# Substitutions in a nanobody against a FIST domain-containing protein

An arginine projects from a helix of the target, a FIST domain-containing protein from Pseudomonadota, placing a positive charge beside a nonpolar patch. The structures and binding verdicts described here all came from computation, not measurement.

Target sequence: MLHTTLISPHPETPTFLLTCTHTLQRTVIDPIHPAAVQDALGSQHLDLILLTAATELTLAAAEILHHRTGAPVLASNTLNETALPVARYLTDGEVVGLGPLAQTIYIPEGDIMCYALGSEGLLFTGPLFAGGATKHKANRTAIAKLGILPPDTTTHGGSTQGLPLGPLLEK

Starting nanobody: QVQLAESGGGLVQPGGSLRLSCSASGGFSDFLEVGWYRQAPGKQRELVASIILVSDPITNYADSVKGRFTISRDNVEKRVYLEMNNLKPEDTAVYYCNAYRKGREYWGQGTQVTVSS

The predicted pose of the binder on its target:
Amino acid sequence: MLHTTLISPHPETPTFLLTCTHTLQRTVIDPIHPAAVQDALGSQHLDLILLTAATELTLAAAEILHHRTGAPVLASNTLNETALPVARYLTDGEVVGLGPLAQTIYIPEGDIMCYALGSEGLLFTGPLFAGGATKHKANRTAIAKLGILPPDTTTHGGSTQGLPLGPLLEK
Amino acid sequence: QVQLAESGGGLVQPGGSLRLSCSASGGFSDFLEVGWYRQAPGKQRELVASIILVSDPITNYADSVKGRFTISRDNVEKRVYLEMNNLKPEDTAVYYCNAYRKGREYWGQGTQVTVSS
């Protein structure tokens, strides 16, 4: 079971801290306030940093948080940033262990890496649905790729915190 | 080597205000984050406030200081400030400036803030 905590709200890349209740593995998705993540962790270990999107903010926070915690950063292989020491570049359809397994789903429109945890009914989409779900033809790939997931999948990201996936895709 | 210098500490009555200042030799142009930490006698150092120095900066505050303290960046003087309002005896501590630049962290020597009747 994966415990999910919102650390830093944000319209595009809210920060989530994930704790596997069995293994106690801790993963942060889209850090934007490294100090806020550290405060939430206290003395607990951070095992992994995941990015859904490479923005000025997520890149800066990931670099700082990696420096302070040693936690490896995983990000899309489309990232060209050289200052951030990415431990593993991710492609579409890969598997990442958060305790539970996450499958990567890459959306080229917007250069977004989503993380789907099928056993938990969770999906992390970063900025994909930011500003509402009505942004344009360019999201046809998201409909095709995410539409195979259960429509009651709990979706977390910008403008979509804790929303079911089905309605997000119907627009 | 980058050196951080704090100033603006002192003795103030409860309900009073202080503004702390942090400067870096050479300014903050290549820094990604500046933060204020504090340490009271017998306690662990704790985060007070931080600012991420991207194009559209964002801030973070400890719950104990939200609404009373404001972190800001001065583009002209190349300083980072901590505006502390409605100070309480519990805010008594040594306040440290911390900053991150290119894989390195820097700490100032600290400035004493004492809130006492």
């Amino acid at each position: 079971m994966l415990h999910t905590t919102l650390i830093s709200p944000h319209p595009e890349t809210p920060t989530f801290l994930l704790t596997c209740t069995h293994t106690l593995q801790r993963t942060v998705i889209d850090p934007i306030h490294p100090a806020a993540v550290q405060d939430a962790l206290g003395s607990q270990h951070l095992d992994l940093i995941l990015l859904t999107a490479a923005t000025e903010l997520t890149l800066a926070a990931a670099e700082i948080l990696h420096h302070r915690t040693g936690a490896p950063v995983l990000a899309s292989n489309t990232l060209n940033e050289t200052a951030l020491p990415v431990a593993r570049y991710l492609t579409d359809g890969e598997v990442v262990g958060l305790g539970p397994l996450a499958q990567t789903i890459y959306i080229p429109e917007g250069d977004i890496m989503c993380y789907a945890l099928g056993s938990e009914g969770l999906l992390f989409t970063g900025p994909l649905f930011a500003g509402g779900a009505t942004k344009h033809k360019a999201n046809r790939t998201a409909i095709a790729k995410l539409g195979i997931l259960p429509p009651d999948t709990t979706t977390h990201g910008g403008s979509t915190q804790g929303l079911p996936l089905g309605p997000l895709l119907e627009k | 080597q980058v050196q951080l210098a704090e100033s603006g500490g002192g003795l103030v009555q409860p309900g009073g205000s202080l503004r702390l200042s942090c400067s870096a030799s050479g300014g903050f142009s290549d820094f990604l984050e500046v933060g204020w930490y504090r340490q009271a006698p017998g306690k662990q150092r704790e985060l007070v406030a931080s600012i991420i120095l991207v194009s559209d900066p964002i801030t973070n505050y400890a719950d104990s200081v939200k609404g009373r303290f404001t972190i800001s960046r001065d583009n002209v003087e190349k300083r980072v400030y901590l505006e502390m309002n409605n100070l309480k005896p519990e805010d008594t501590a040594v306040y440290y400036c911390n900053a991150y630049r290119k894989g390195r962290e820097y700490w100032g020597q600290g400035t004493q803030v004492t809130v006492s009747s």

Numbering is sequential along each chain and follows no antibody scheme. Initially, that arginine, target Arg68, formed salt bridges with binder Glu33 (CDR1) and Glu105 (CDR3). CDR2 lay against target Ile32, His33, Pro34, Glu56 and Leu57. Each design was made from, and compared with, the best so far, called the working design.

## Leu32Met/Asn98Ser/Tyr100Asn/Arg104Leu

Leu32Met/Asn98Ser/Tyr100Asn/Arg104Leu, in CDR1 and CDR3, was predicted to bind far worse. No reliable pose emerged. Binder Tyr100 had rested against target Glu63, Ile64 and His67, so losing its ring may have mattered, although no substitution was isolated.

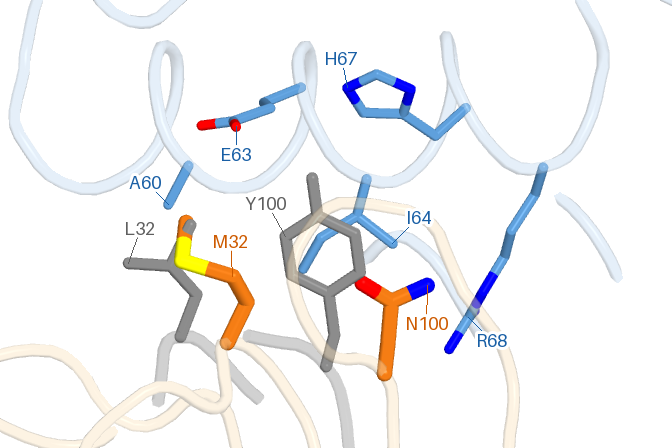
Leu32Met/Tyr100Asn near target Ala60, Glu63, Ile64 and His67, with old side chains gray, new ones orange and target residues blue. Dashes in these pictures mark polar contacts in a single prediction; the discussion ignores those that don't recur across predictions.

## Gly103Tyr

Gly103Tyr in CDR3 underperformed in silico. Tyrosine kept the backbone hydrogen bond to target His67, added one to the Ala83 backbone and lay against Glu63, His67 and Pro85. These added contacts did not explain the decline.

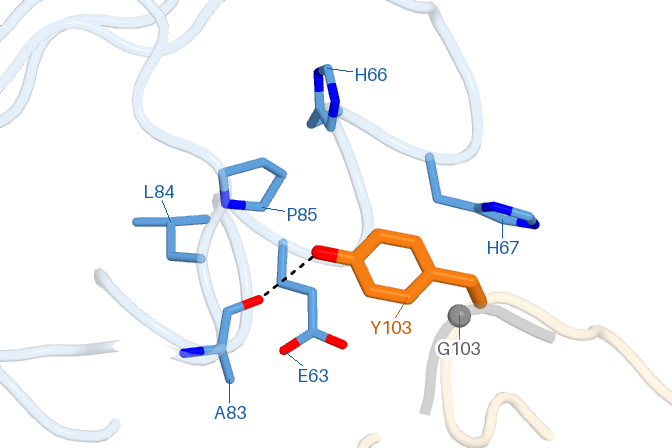
Gly103Tyr beside target Glu63, His67, Ala83 and Pro85.

## Ile52Leu/Thr59Ser/Asn98Ser/Gly103Arg

Ile52Leu/Thr59Ser/Asn98Ser/Gly103Arg was predicted to strengthen binding and became the working design. In CDR2, residue 52 traded target Pro34 and Leu57 for Ala60, while residue 59 stayed peripheral. In CDR3, Ser98 gave up a hydrogen bond to target Arg68, and the long Arg103 gained one to the target's Ala83 backbone. No substitution could be credited alone.

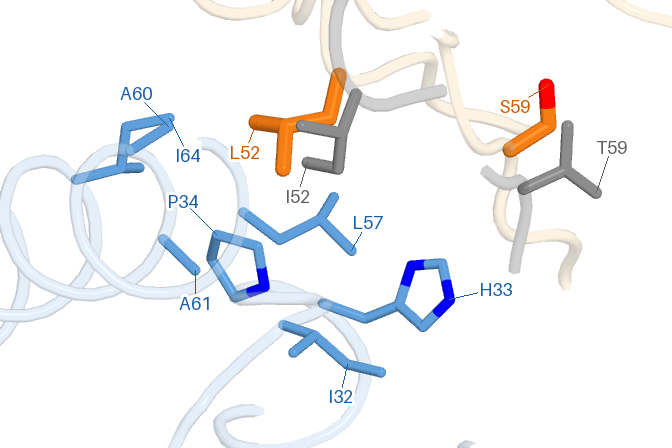
Ile52Leu/Thr59Ser near target His33, Pro34, Leu57 and Ala60.

## Val54Tyr/Ser59Asp

The CDR2 pair Val54Tyr/Ser59Asp was far inferior by the score. The nanobody could not be placed with confidence. Its Val54 had sat against target Glu56 and Leu57, where tyrosine may have been too bulky, though the new charge at 59 could also have contributed.

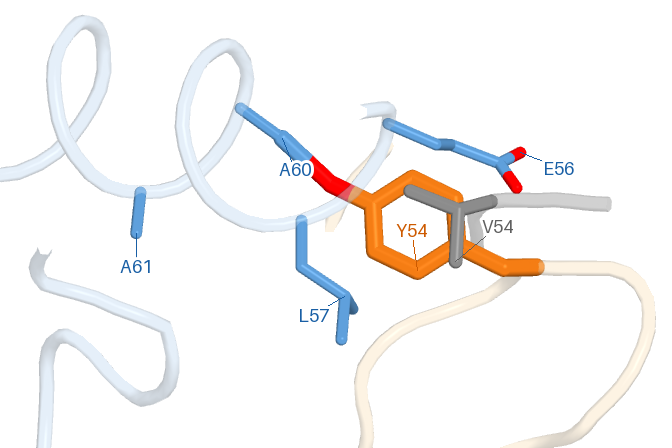
Val54Tyr with target Glu56, Leu57 and Ala60.

## Glu105Asp

With Glu105Asp in CDR3, the nanobody was predicted to bind better, and the substitution was kept. Aspartate preserved the salt bridge to target Arg68 but no longer leaned on His67. The shorter acid may have made the same charge pair with less flexibility to lose.

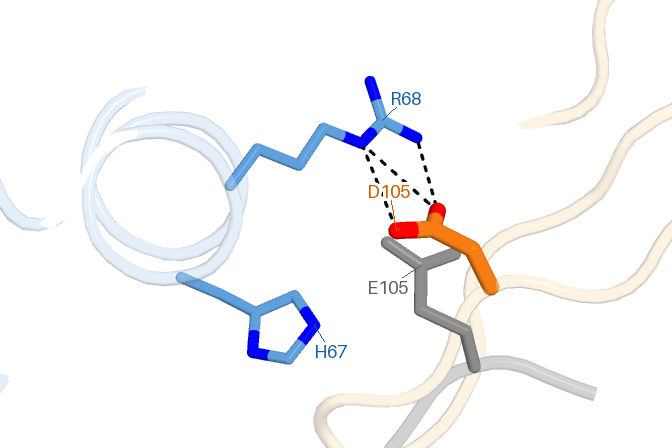
Glu105Asp beside target His67 and Arg68.

## Ile58Ser/Ser59Thr/Arg103Gly/Asp105Glu

Ile58Ser/Ser59Thr/Arg103Gly/Asp105Glu was predicted to weaken binding. In CDR2, Ile58 had covered target Ile32, His33 and Leu57; serine hydrogen-bonded to His33 but packed only against Leu57. Reduced nonpolar cover was a plausible cost, alongside the reversal of earlier substitutions, including the favorable Glu105Asp.

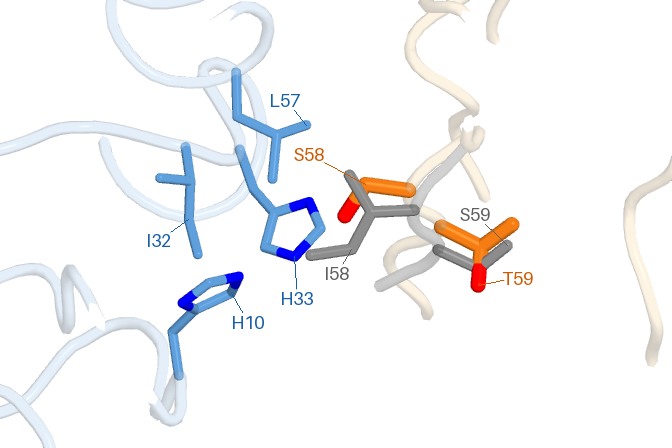
Ile58Ser/Ser59Thr near target Ile32, His33 and Leu57.

## Leu32Ile/Glu33Tyr/Ser59Thr/Arg103Gly

The Leu32Ile/Glu33Tyr/Ser59Thr/Arg103Gly design underperformed in silico. Binder Ile32 added contact with target Ala60, and Tyr33 spread over target Pro34, Ala35, Ile64 and Arg68, while the reversions left contacts unchanged. The extra packing perhaps failed to repay the loss of Glu33's salt bridge.

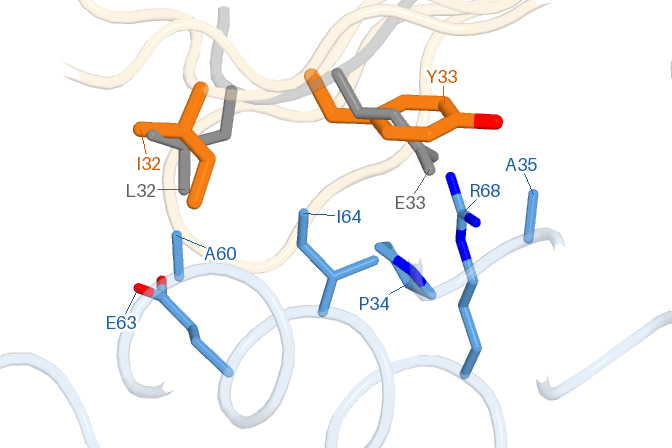
Leu32Ile/Glu33Tyr among target Pro34, Ala35, Ile64 and Arg68.

## Leu32Trp/Tyr100Met

Leu32Trp/Tyr100Met was predicted to bind worse. The pose shifted, with binder Trp32 reaching target Pro34, Leu57 and Ala60, and Met100 leaving target Glu63 and His67 for Pro34, Ala35 and Arg68. Binder Glu33 lost its salt bridge and Leu52 its packing, suggesting that the new contacts displaced useful ones.

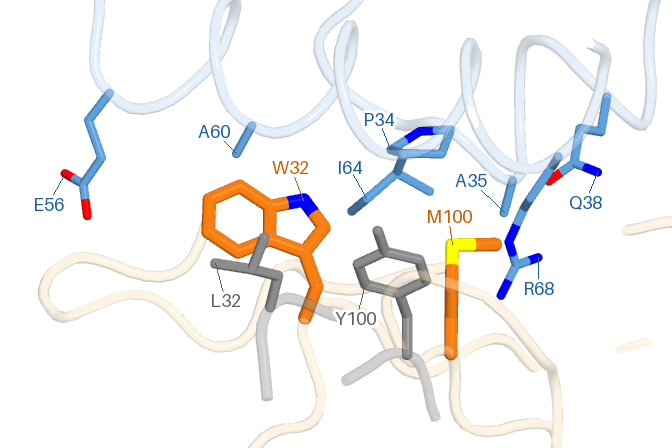
Leu32Trp/Tyr100Met with target Pro34, Ala35, Ala60, Ile64 and Arg68.

## Glu33Tyr/Ser55Glu

By the score, Glu33Tyr/Ser55Glu was inferior. Tyr33 again replaced the salt bridge to target Arg68 with packing. In CDR2, Glu55 kept the backbone hydrogen bond to target Glu56 but lost serine's additional one and brought like charges together. Either substitution could have been responsible.

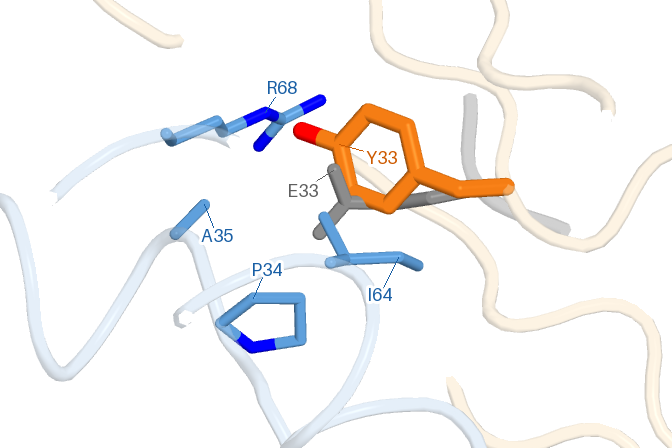
Glu33Tyr near target Pro34, Ala35, Ile64 and Arg68.

## Glu33Asp/Leu52Ser/Val54Ile/Arg104Val

Weaker binding was predicted for Glu33Asp/Leu52Ser/Val54Ile/Arg104Val. Binder Asp33 touched target Ile64 but made no salt bridge with Arg68, perhaps for lack of reach. The small, polar Ser52 surrendered packing against target Leu57 and Ala60. Contacts at binder positions 54 and 104 were unchanged.

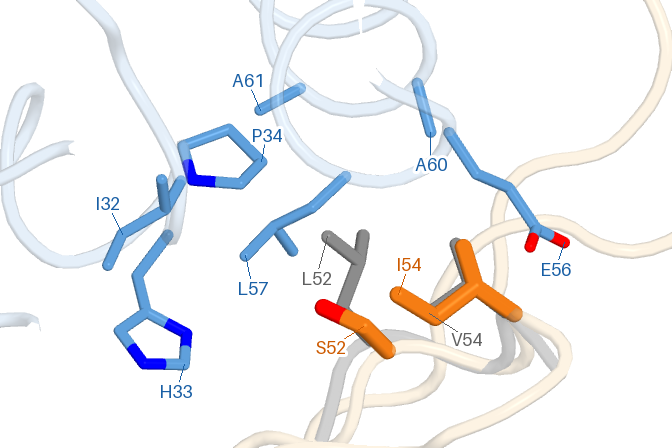
Leu52Ser/Val54Ile beside target Glu56, Leu57 and Ala60.

## Ile58Gly

Ile58Gly alone underperformed in silico. Glycine lost target Ile32 and only grazed His33 and Leu57, while binder Leu52 moved from target Ala60 to Pro34. As with the serine variant, this suggested a need for nonpolar bulk between the target's loop and helix.

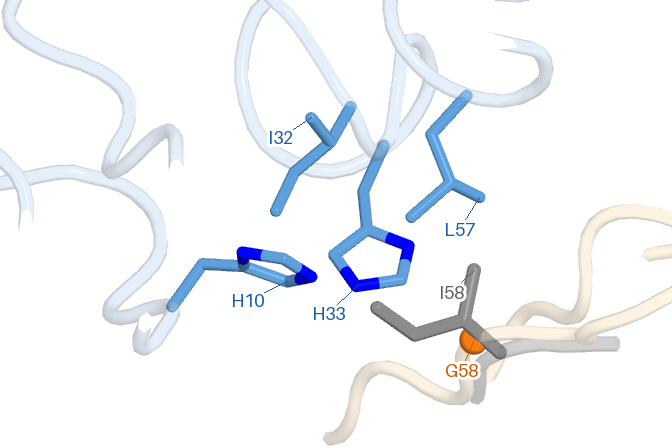
Ile58Gly with target Ile32, His33 and Leu57.

## Leu32Glu/Tyr100Trp

Leu32Glu/Tyr100Trp outperformed the working design in silico and replaced it. Trp100 lay across target Ile64, His67 and Arg68, giving up tyrosine's hydrogen bond to Glu63. Binder Glu32 still touched target Ile64, despite approaching the like charge of Glu63.

Elsewhere, binder Glu33 gained packing against target Pro34 and Ala35, and framework Leu47 gained a backbone hydrogen bond to target Asp39. Binder Leu52 lost target Ala60, and Arg103 lost its backbone bond to target His67. The broad indole may have seated the interface better, but neither substitution was tested separately.

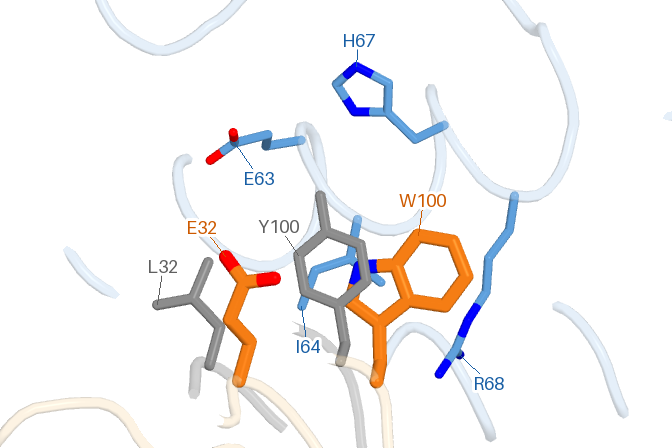
Leu32Glu/Tyr100Trp near target Glu63, Ile64, His67 and Arg68.

## Ser55Lys

Ser55Lys in CDR2 was predicted to weaken binding. Despite its complementary charge, lysine formed no salt bridge with target Glu56 and kept only the backbone hydrogen bond. Binder Val54 also lost target Leu57. Serine's short hydroxyl apparently suited this spot better than a long side chain of either charge.

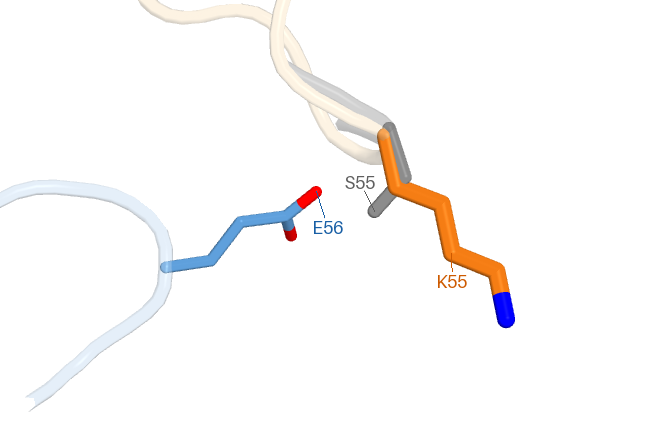
Ser55Lys beside target Glu56.

## Glu33Leu

Glu33Leu in CDR1 was predicted to bind far worse. No dependable pose remained. Glutamate had paired with target Arg68 and hydrogen-bonded to the Ala35 backbone, which a leucine side chain cannot do. This single substitution supported the inference from the tyrosine and aspartate variants that the salt bridge mattered.

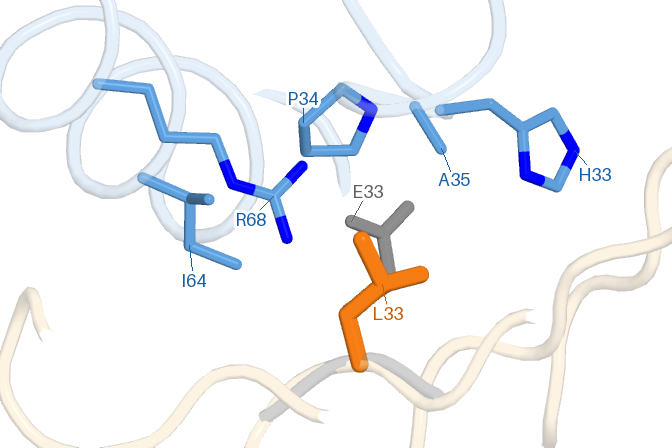
Glu33Leu laid onto the earlier pose, near target Pro34, Ala35 and Arg68.

## Ser50Arg/Val54Pro/Ile58Glu/Arg103Tyr

Ser50Arg/Val54Pro/Ile58Glu/Arg103Tyr underperformed by a wide margin in silico. Its placement was uncertain, obscuring the cause. Candidates included crowding at binder position 50, proline constraining CDR2, a charge replacing Ile58's nonpolar contacts, and loss of Arg103's hydrogen bond to target His67.

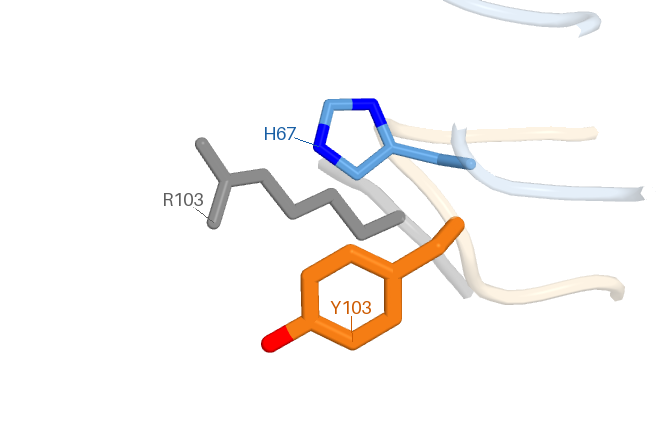
Arg103Tyr overlaid on the earlier pose, beside target His67.

## Ser50Ile

Ser50Ile in CDR2 proved far inferior by the score. Modelling gave no trustworthy pose, although serine had only brushed target His33 and Ala35. Together with the arginine variant, this suggested little room for a larger side chain.

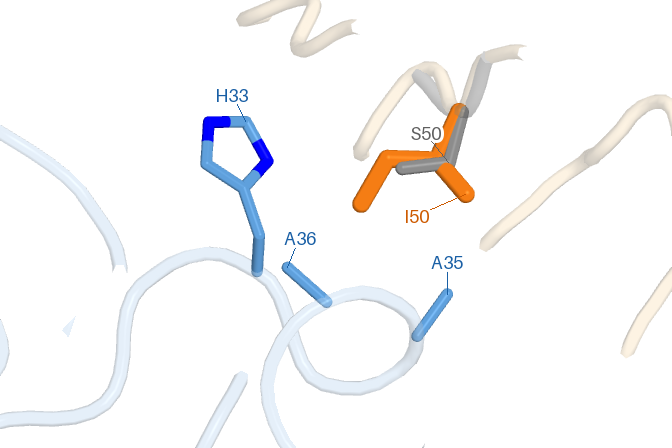
Ser50Ile placed on the earlier pose, near target His33, Ala35 and Ala36.

## Val54Tyr/Ile58Tyr

Val54Tyr/Ile58Tyr was predicted to weaken binding greatly. No convincing arrangement was found. Both original CDR2 side chains had touched target Leu57, and two aromatic rings may have overfilled that region.

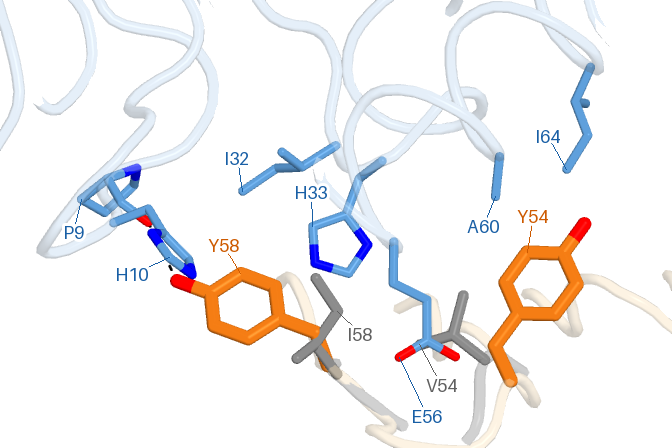
Val54Tyr/Ile58Tyr among target Ile32, His33, Glu56 and Ala60.

## Leu32Glu/Ile52Leu/Thr59Ser/Asn98Ser/Tyr100Trp/Gly103Arg/Glu105Asp

The best design overall carried these substitutions. It was predicted to bind far better than the starting nanobody, with a confidently modelled interface.

Final nanobody: QVQLAESGGGLVQPGGSLRLSCSASGGFSDFEEVGWYRQAPGKQRELVASILLVSDPISNYADSVKGRFTISRDNVEKRVYLEMNNLKPEDTAVYYCSAWRKRRDYWGQGTQVTVSS

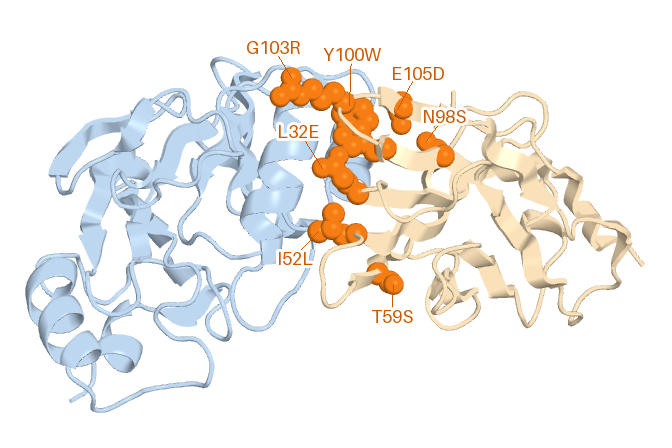
The final complex, with the target pale blue, the binder pale orange and side chains differing from the start as orange spheres.

Around target Arg68, the predictions favored acids of particular lengths: glutamate at binder position 33 and aspartate at 105, although the latter was not among the final interface contacts. Along target Ile64 and His67, they favored binder Trp100, Glu32 and Arg103, each adopted only in combination. Around target Leu57, they favored medium aliphatic side chains at binder positions 52, 54 and 58, with Ser55 hydrogen-bonding to target Glu56. Framework Leu47 and Asn60 also made contact but were never varied.

The predictions disfavored replacing binder Glu33, enlarging Ser50, charging position 55 and stripping the side chain from 58, as well as designs with tyrosine at 54, 58 or 103. Preserving the fit of these positions appeared more valuable than simply adding contacts.